A phenylalanine on a loop, beside a stretch of helices, was the only aromatic residue of the site studied here. The target was a STAS domain-containing protein from Endozoicomonas, and the binder a three-helix miniprotein of 69 residues. All structures and effects on binding were computed with a predictive model, and none was measured.

Target sequence: MVLVFDRLGENGVGSKETISGLFIKGFQESAIMQLERLAPGHFSLNGIVNFDNAVEVESEGRKLLEKDISPDGVLKVSLGNLLKGDSSTLSVCLSWIRLAQDKGGHLCLSDMPEELAALAKVCGIAPILQENSCS

Starting binder: SEFERLFFLATILADVIEENIDKIAKKNEELKKELKKAIKELRKAKDVESIRKNRNKIEEIALKAAEEA

Here is the predicted structure of the unmutated complex.
């Protein structure tokens, strides 16, 4: 069954769903951009990050971060508006930390949800996240 | 491709876990072996579902090891 946004819950799709079956994962931009630029060098990772969207979140976020990164500069990414995350979220964060390092800058994380921080500790990456904490 | 990007993301995390495996599972050699095996299977993955399965396995084992700590 294909959902229609202007008729949610029916067998059809919304007004923008002429190819609705194809917009299951990587093209589900109907909601929001996951990484939002709040100001130069300041970002917020929003919503839900999981295995199904991690590739898109990483790729789109990478494009955004690359515009602001500079040698010896610091990018700040707040996780305070992250509603749900898992180990895929940690993978994305690690990828962005490496991106900043490769460009000669730094990326720091702030406002990490307790549940994600606990998972990071379980996975042995808490030292890396601590070294890249904004505070 | 999507597979290659997923593989990249999964292996970033797996590499860090493997580097810290003695800290993660120091109390249980059997869980350590299971974790190493799951990481090895992830690195051999040939499709998205194999990545998903083995990433979930790695997370499950790591959580179990943490509960015993």
């Amino acid at each position: 069954m294909v959902l229609v946004f202007d008729r949610l819950g029916e067998n059809g799709v919304g007004s923008k769903e002429t190819i609705s079956g194809l917009f299951i994962k990587g093209f589900q931009e109907s909601a929001i951009m996951q990484l939002e630029r709040l100001a130069p060098g300041h970002f917020s990772l929003n919503g839900i990050v999981n295995f199904d969207n991690a590739v898109e979140v990483e790729s789109e976020g990478r494009k955004l971060l690359e515009k602001d990164i500079s040698p010896d500069g610091v990018l700040k990414v707040s996780l305070g508006n992250l509603l749900k995350g898992d180990s895929s979220t940690l993978s994305v964060c690690l990828s962005w930390i490496r991106l900043a390092q490769d460009k000669g800058g730094h990326l720091c994380l702030s406002d990490m949800p307790e549940e994600l921080a606990a998972l990071a500790k379980v996975c042995g990456i808490a030292p890396i996240l601590q070294e890249n904490s904004c505070s | 491709s999507e597979f290659e990007r997923l593989f990249f993301l999964a292996t970033i995390l797996a590499d860090v876990i493997e580097e810290n495996i003695d800290k993660i599972a120091k109390k249980n050699e059997e869980l350590k072996k299971e974790l190493k095996k799951a990481i090895k299977e992830l690195r051999k993955a040939k499709d998205v579902e194999s990545i998903r399965k083995n990433r979930n396995k790695i997370e499950e084992i790591a959580l179990k090891a943490a509960e015993e700590a």

The binder's first helix ran from target Phe51 and Val55, past Ser91 and Leu94, to Ile125. Its third helix reached Phe51, Asp52, Asp86 and Val122. Each mutant was made from, and compared with, the best design so far, called the incumbent.

I12L, in the first helix, gave a better predicted binder and became the incumbent. Binder Ile12 had rested against target Leu94, Ser95 and Arg98, and leucine kept Leu94 and Ser95 but let go of Arg98. The contacts did not explain the gain, though leucine generally suits a helix better than isoleucine, which branches at the beta carbon, next to the backbone.

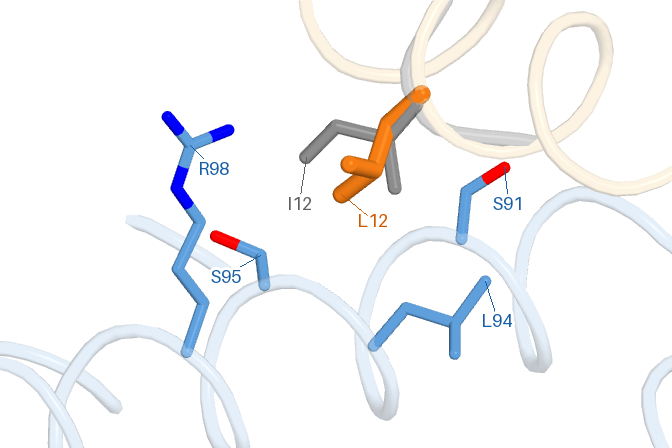
I12L near target Ser91, Leu94, Ser95 and Arg98, with the old side chain gray, the new one orange and target residues blue. Here and below, any dashes link polar atoms that lie close in one sampled model; the discussion ignores those that don't recur across predictions.

With T11A, the modelled interaction got weaker, and threonine stayed. Neither residue at binder position 11 made steady contact with the target, so any effect was presumably indirect.

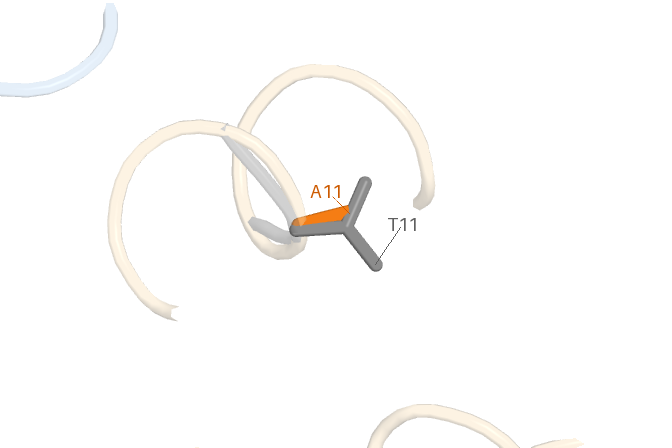
T11A, with no target residue near enough to be drawn.

L9V was expected to be a far weaker binder. Binder Leu9 had nestled among target Ala54, Val55, Glu58, Ser91 and Val92, with a backbone hydrogen bond to Ser91. With valine, the model could not place the binder reliably. The shorter side chain probably left this largely nonpolar pocket underfilled.

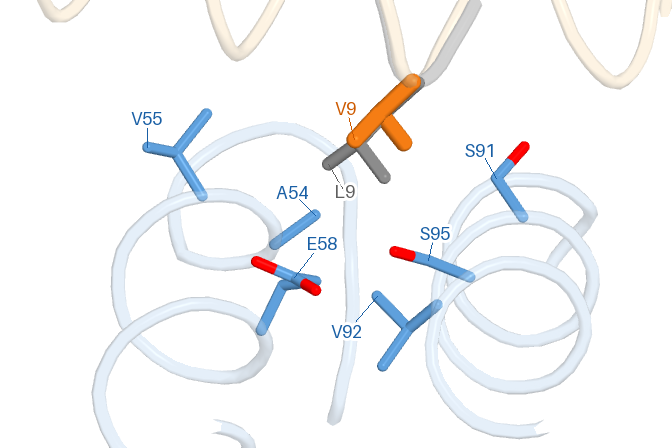
L9V among target Ala54, Val55, Glu58, Ser91, Val92 and Ser95.

The double mutant L12I/L13I was a much poorer predicted binder. Binder position 12 still touched target Leu94 and Ser95, while position 13 traded Ser87 and Ile125 for Leu90 and Ser91. Undoing the earlier change at 12 likely cost something, and losing the hold on Ile125 may have added to it, but L13I was never tried alone.

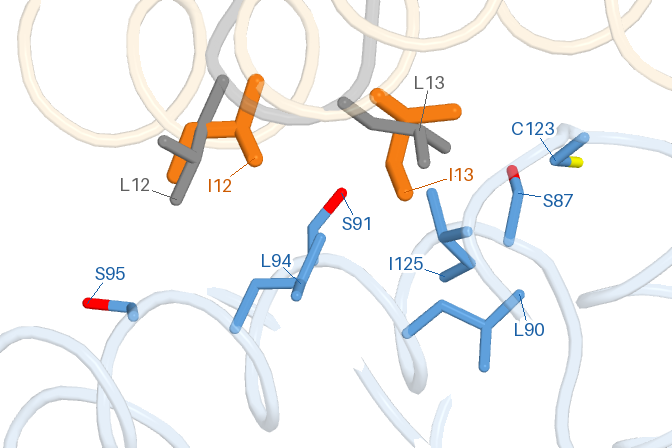
L12I/L13I with target Ser87, Leu90, Ser91, Leu94, Ser95, Cys123 and Ile125.

L6V/R52W made the modelled interaction far weaker. Binder Leu6 had covered target Phe51 and Val55, whereas valine only grazed Val55. In the third helix, Trp52 still lay against Phe51 but could not replace arginine's salt bridge to target Asp52. Binder Val48 and Ile51 also lost Phe51, and Leu9 lost Val92. The packing around the aromatic ring seemed to have loosened, though the blame could not be divided between the changes.

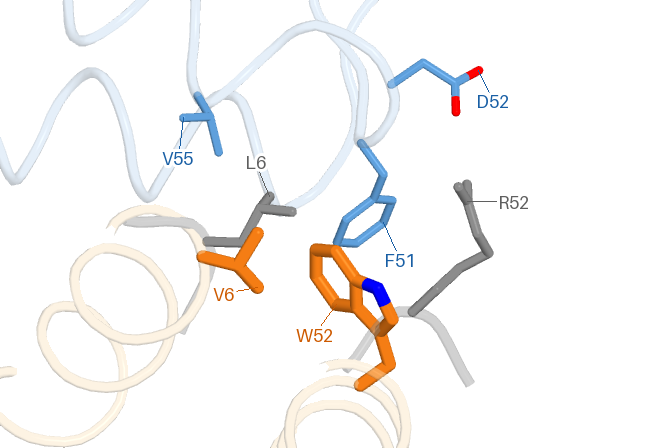
L6V/R52W beside target Phe51, Asp52 and Val55.

R52E yielded a poorer predicted binder and was set aside. Glutamate at binder position 52 kept the contact with target Phe51 but lost the salt bridge to Asp52. As with tryptophan, touching the ring was apparently not enough, which suggested that the positive charge mattered here.

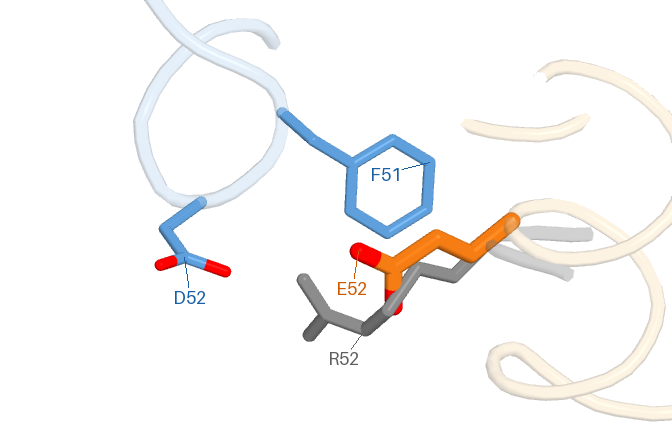
R52E next to target Phe51 and Asp52.

E2Y was expected to be a stronger binder and took over as the incumbent. Near the start of the first helix, binder Glu2 had only brushed target Val55, while tyrosine packed against it. A broad ring plausibly covered this nonpolar side chain better than a carboxylate could.

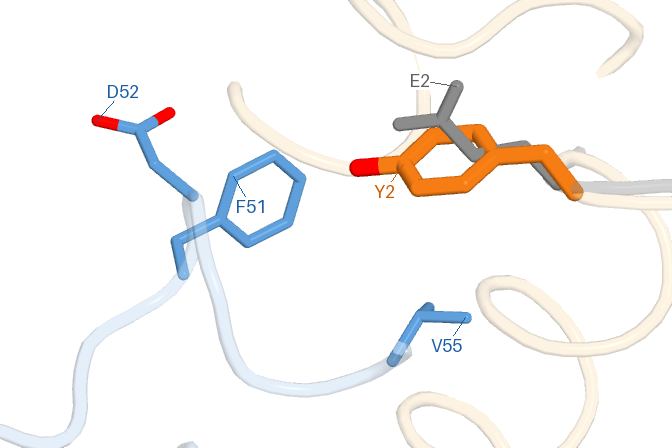
E2Y with target Phe51, Asp52 and Val55.

The modelled interaction grew stronger with V16L/A62V, and both changes were carried forward. Binder Leu16 kept valine's contacts with target Ile125 and Ile128 and also reached Leu94. In the third helix, binder Ala62 had scarcely met target Val122, whereas valine settled against Val122 and Cys123. Each added nonpolar bulk against a hydrophobic surface, so either or both could have supplied the gain.

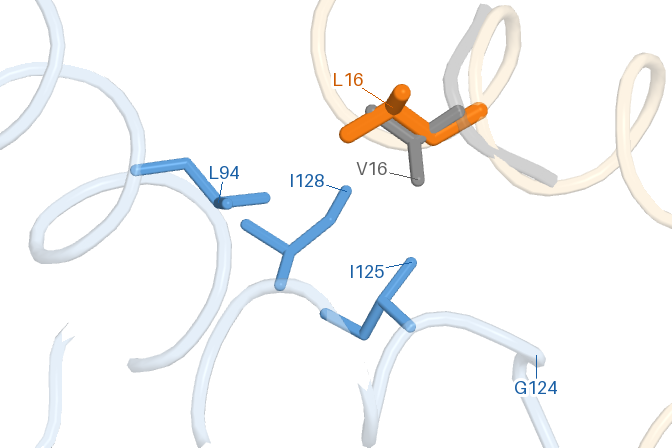
The V16L change with target Leu94, Gly124, Ile125 and Ile128.

R55N left predicted binding about the same, and the incumbent stood. Binder Arg55 had leaned on target Phe51, formed a salt bridge with Asp86 and hydrogen bonded to Ser87 and Ser88. Asparagine made only glancing contact with Phe51 and the serines. That impressive network was seemingly worth little overall, perhaps because exposed polar groups interact nearly as well with water.

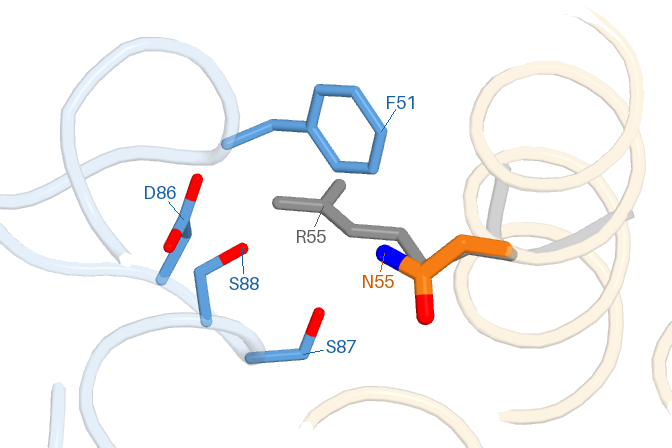
R55N near target Phe51, Asp86, Ser87 and Ser88.

A10M/R55N was neither a better nor a poorer predicted binder. Binder Ala10, in the first helix, had no steady partner, while methionine reached target Phe51 and Ser88. Asn55 again gave up arginine's polar bonds. Since R55N alone had been neutral, the methionine appeared to add little.

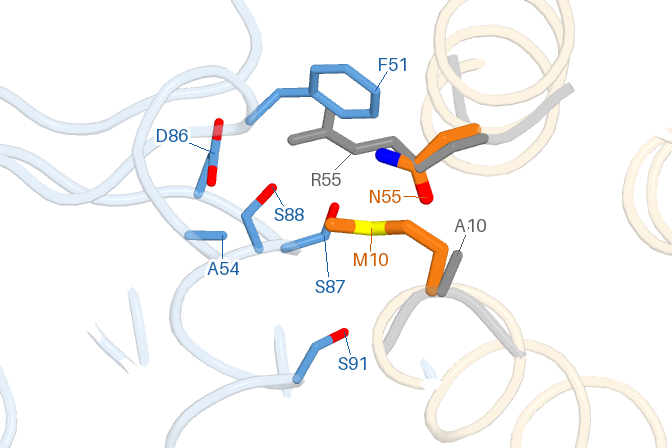
A10M/R55N with target Phe51, Ala54, Asp86, Ser87, Ser88 and Ser91.

A10M on its own also left the modelled interaction essentially unchanged. Binder Met10 touched target Phe51, and Leu13 picked up Leu94. Binder Glu59 moved close to the like-charged target Asp86, while binder Arg5 moved away from the like-charged target Arg62. These shifts may have cancelled, or the already well-surrounded Phe51 may have had little more to offer.

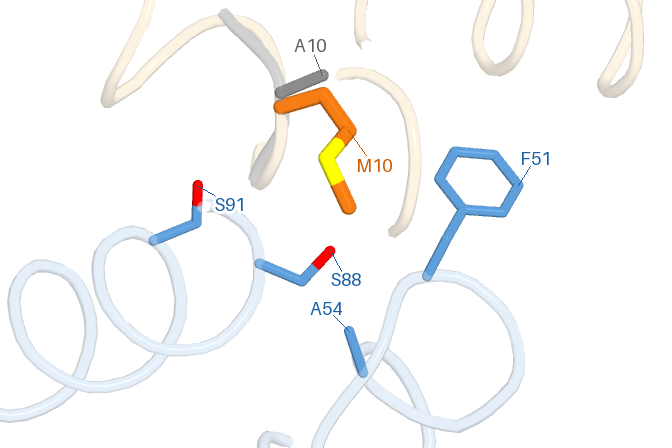
A10M near target Phe51, Ala54, Ser88 and Ser91.

A10M/K53R was expected to bind about as well as the incumbent, and neither change was kept. Binder Met10 met target Phe51 and Ser88, while position 53, in the third helix, had no steady target contact as lysine or arginine. The shifts at binder Leu13, Glu59 and Arg5 recurred. In addition, Arg5 lost a salt bridge to target Glu58 and binder Val62 slipped off Cys123, with no evident net cost.

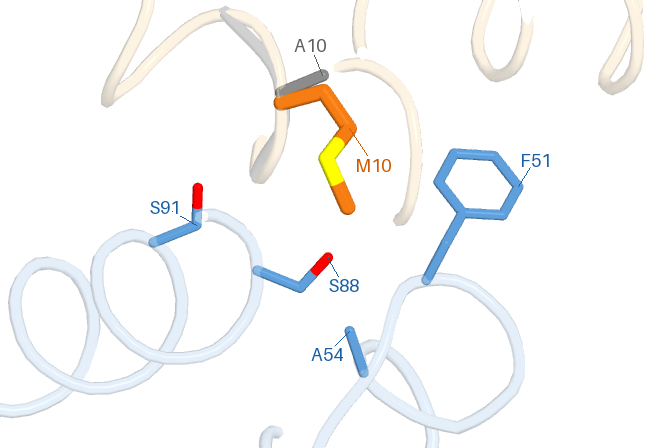
The A10M change of A10M/K53R, with target Phe51, Ala54, Ser88 and Ser91.

K40S made no real difference to the modelled interaction. Binder position 40 lay in the second helix, and neither lysine nor serine engaged the target there.

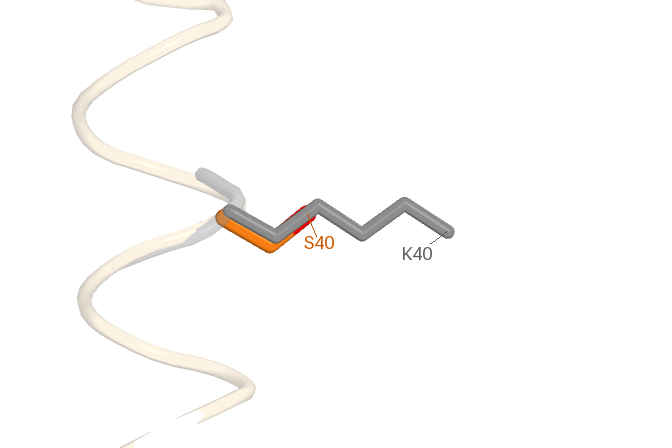
K40S, with no target residue within drawing distance.

I51Y/E59K, both in the third helix, gave a far poorer predicted binder. Binder Ile51 had packed against target Phe51, and binder Glu59 had lightly touched Val2, Asp86, Ser87 and Leu119. The mutant had no dependable modelled position, so its contacts could not be read. Tyrosine may have crowded Phe51, or the charge reversal may have unsettled the helix, but the two were not tested separately.

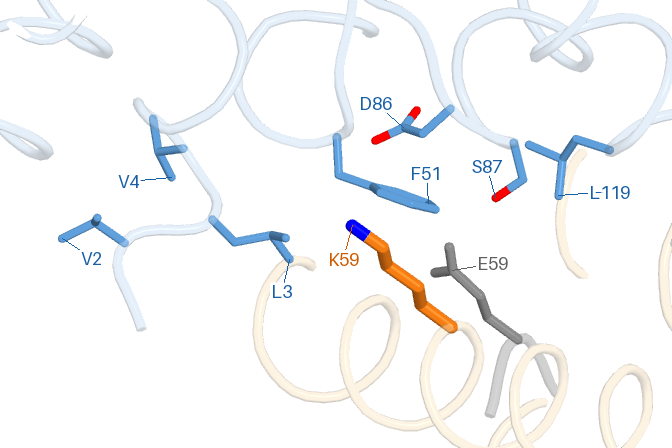
The E59K change with target Val2, Leu3, Val4, Phe51, Asp86, Ser87 and Leu119.

With R5N, predicted binding held level, and arginine was retained. Binder Arg5 had packed on target Val55 and paired with Glu58, but also sat near the positive Arg62. Asparagine kept only the Val55 contact, so an attraction and a repulsion disappeared together and may have offset each other.

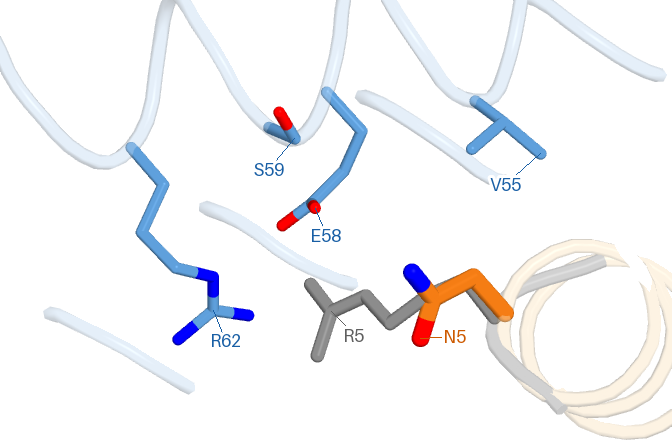
R5N beside target Val55, Glu58, Ser59 and Arg62.

L9Y was expected to be a much weaker binder. Binder Tyr9 kept target Val55, Glu58 and the backbone hydrogen bond to Ser91, and gained Ser95 and a hydrogen bond to Glu58. However, it lost leucine's packing against Ala54, Ser91 and Val92. Taken with the valine mutant, this suggested a pocket fitted to leucine, where a new polar bond could not make up for the wrong shape.

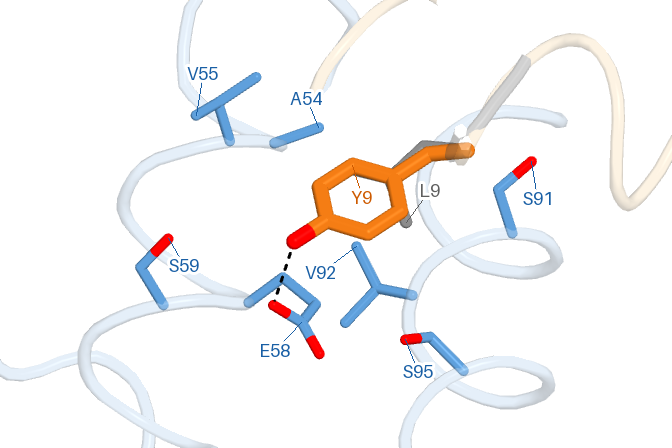
L9Y among target Ala54, Val55, Glu58, Ser59, Ser91, Val92 and Ser95.

R55K produced a comparable predicted binder and was not adopted. Binder Lys55 kept the packing on target Phe51 and the hydrogen bond to Ser87, but lost the bonds to Asp86 and Ser88. Like asparagine, it implied that the Asp86 salt bridge was dispensable.

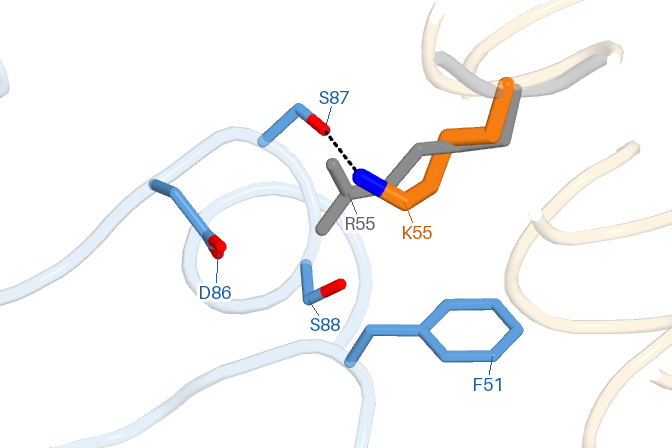
R55K near target Phe51, Asp86, Ser87 and Ser88.

The best design overall carried E2Y/I12L/V16L/A62V. It was a far better predicted binder than the start, and its interface was modelled with confidence.

Final binder: SYFERLFFLATLLADLIEENIDKIAKKNEELKKELKKAIKELRKAKDVESIRKNRNKIEEIVLKAAEEA

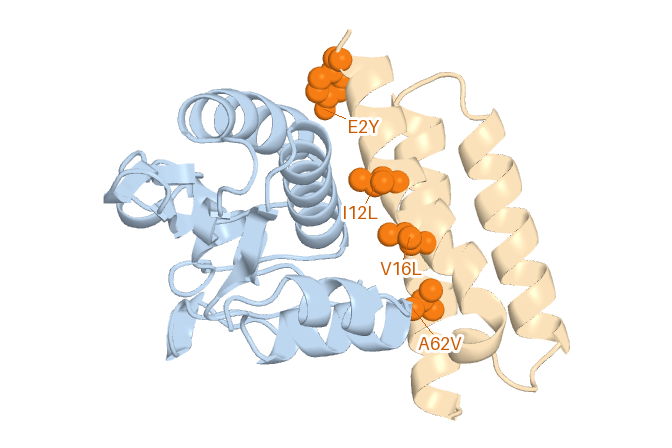
The final complex, with the target pale blue, the binder pale orange and side chains that differed from the start as orange spheres.

For this target, the predictions favored well-fitted nonpolar side chains along the binder's first helix. Leu9, in the pocket formed by target Ala54, Val55 and Val92, was the clearest requirement, since both a smaller and a larger replacement fared badly. Leucine was also preferred at binder position 12, against target Leu94, and tyrosine at position 2, over Val55. Binder Leu16 and Val62 were favored as a pair, covering the target's hydrophobic patch from Val122 to Ile128. Binder Leu6 and Ile51 around target Phe51, and Leu13 against Ile125, looked worth keeping, although each was changed only alongside another residue.

Among the charged positions, the predictions favored binder Arg52 opposite target Asp52, while positions 5 and 55 tolerated the polar replacements tried. Extra bulk at position 10 brought no predicted benefit. The changes to avoid were an acid at 52, alanine at 11, the I51Y/E59K pairing and, most consistently, swaps of the interface leucines at 6, 9, 12 and 13 for beta-branched residues.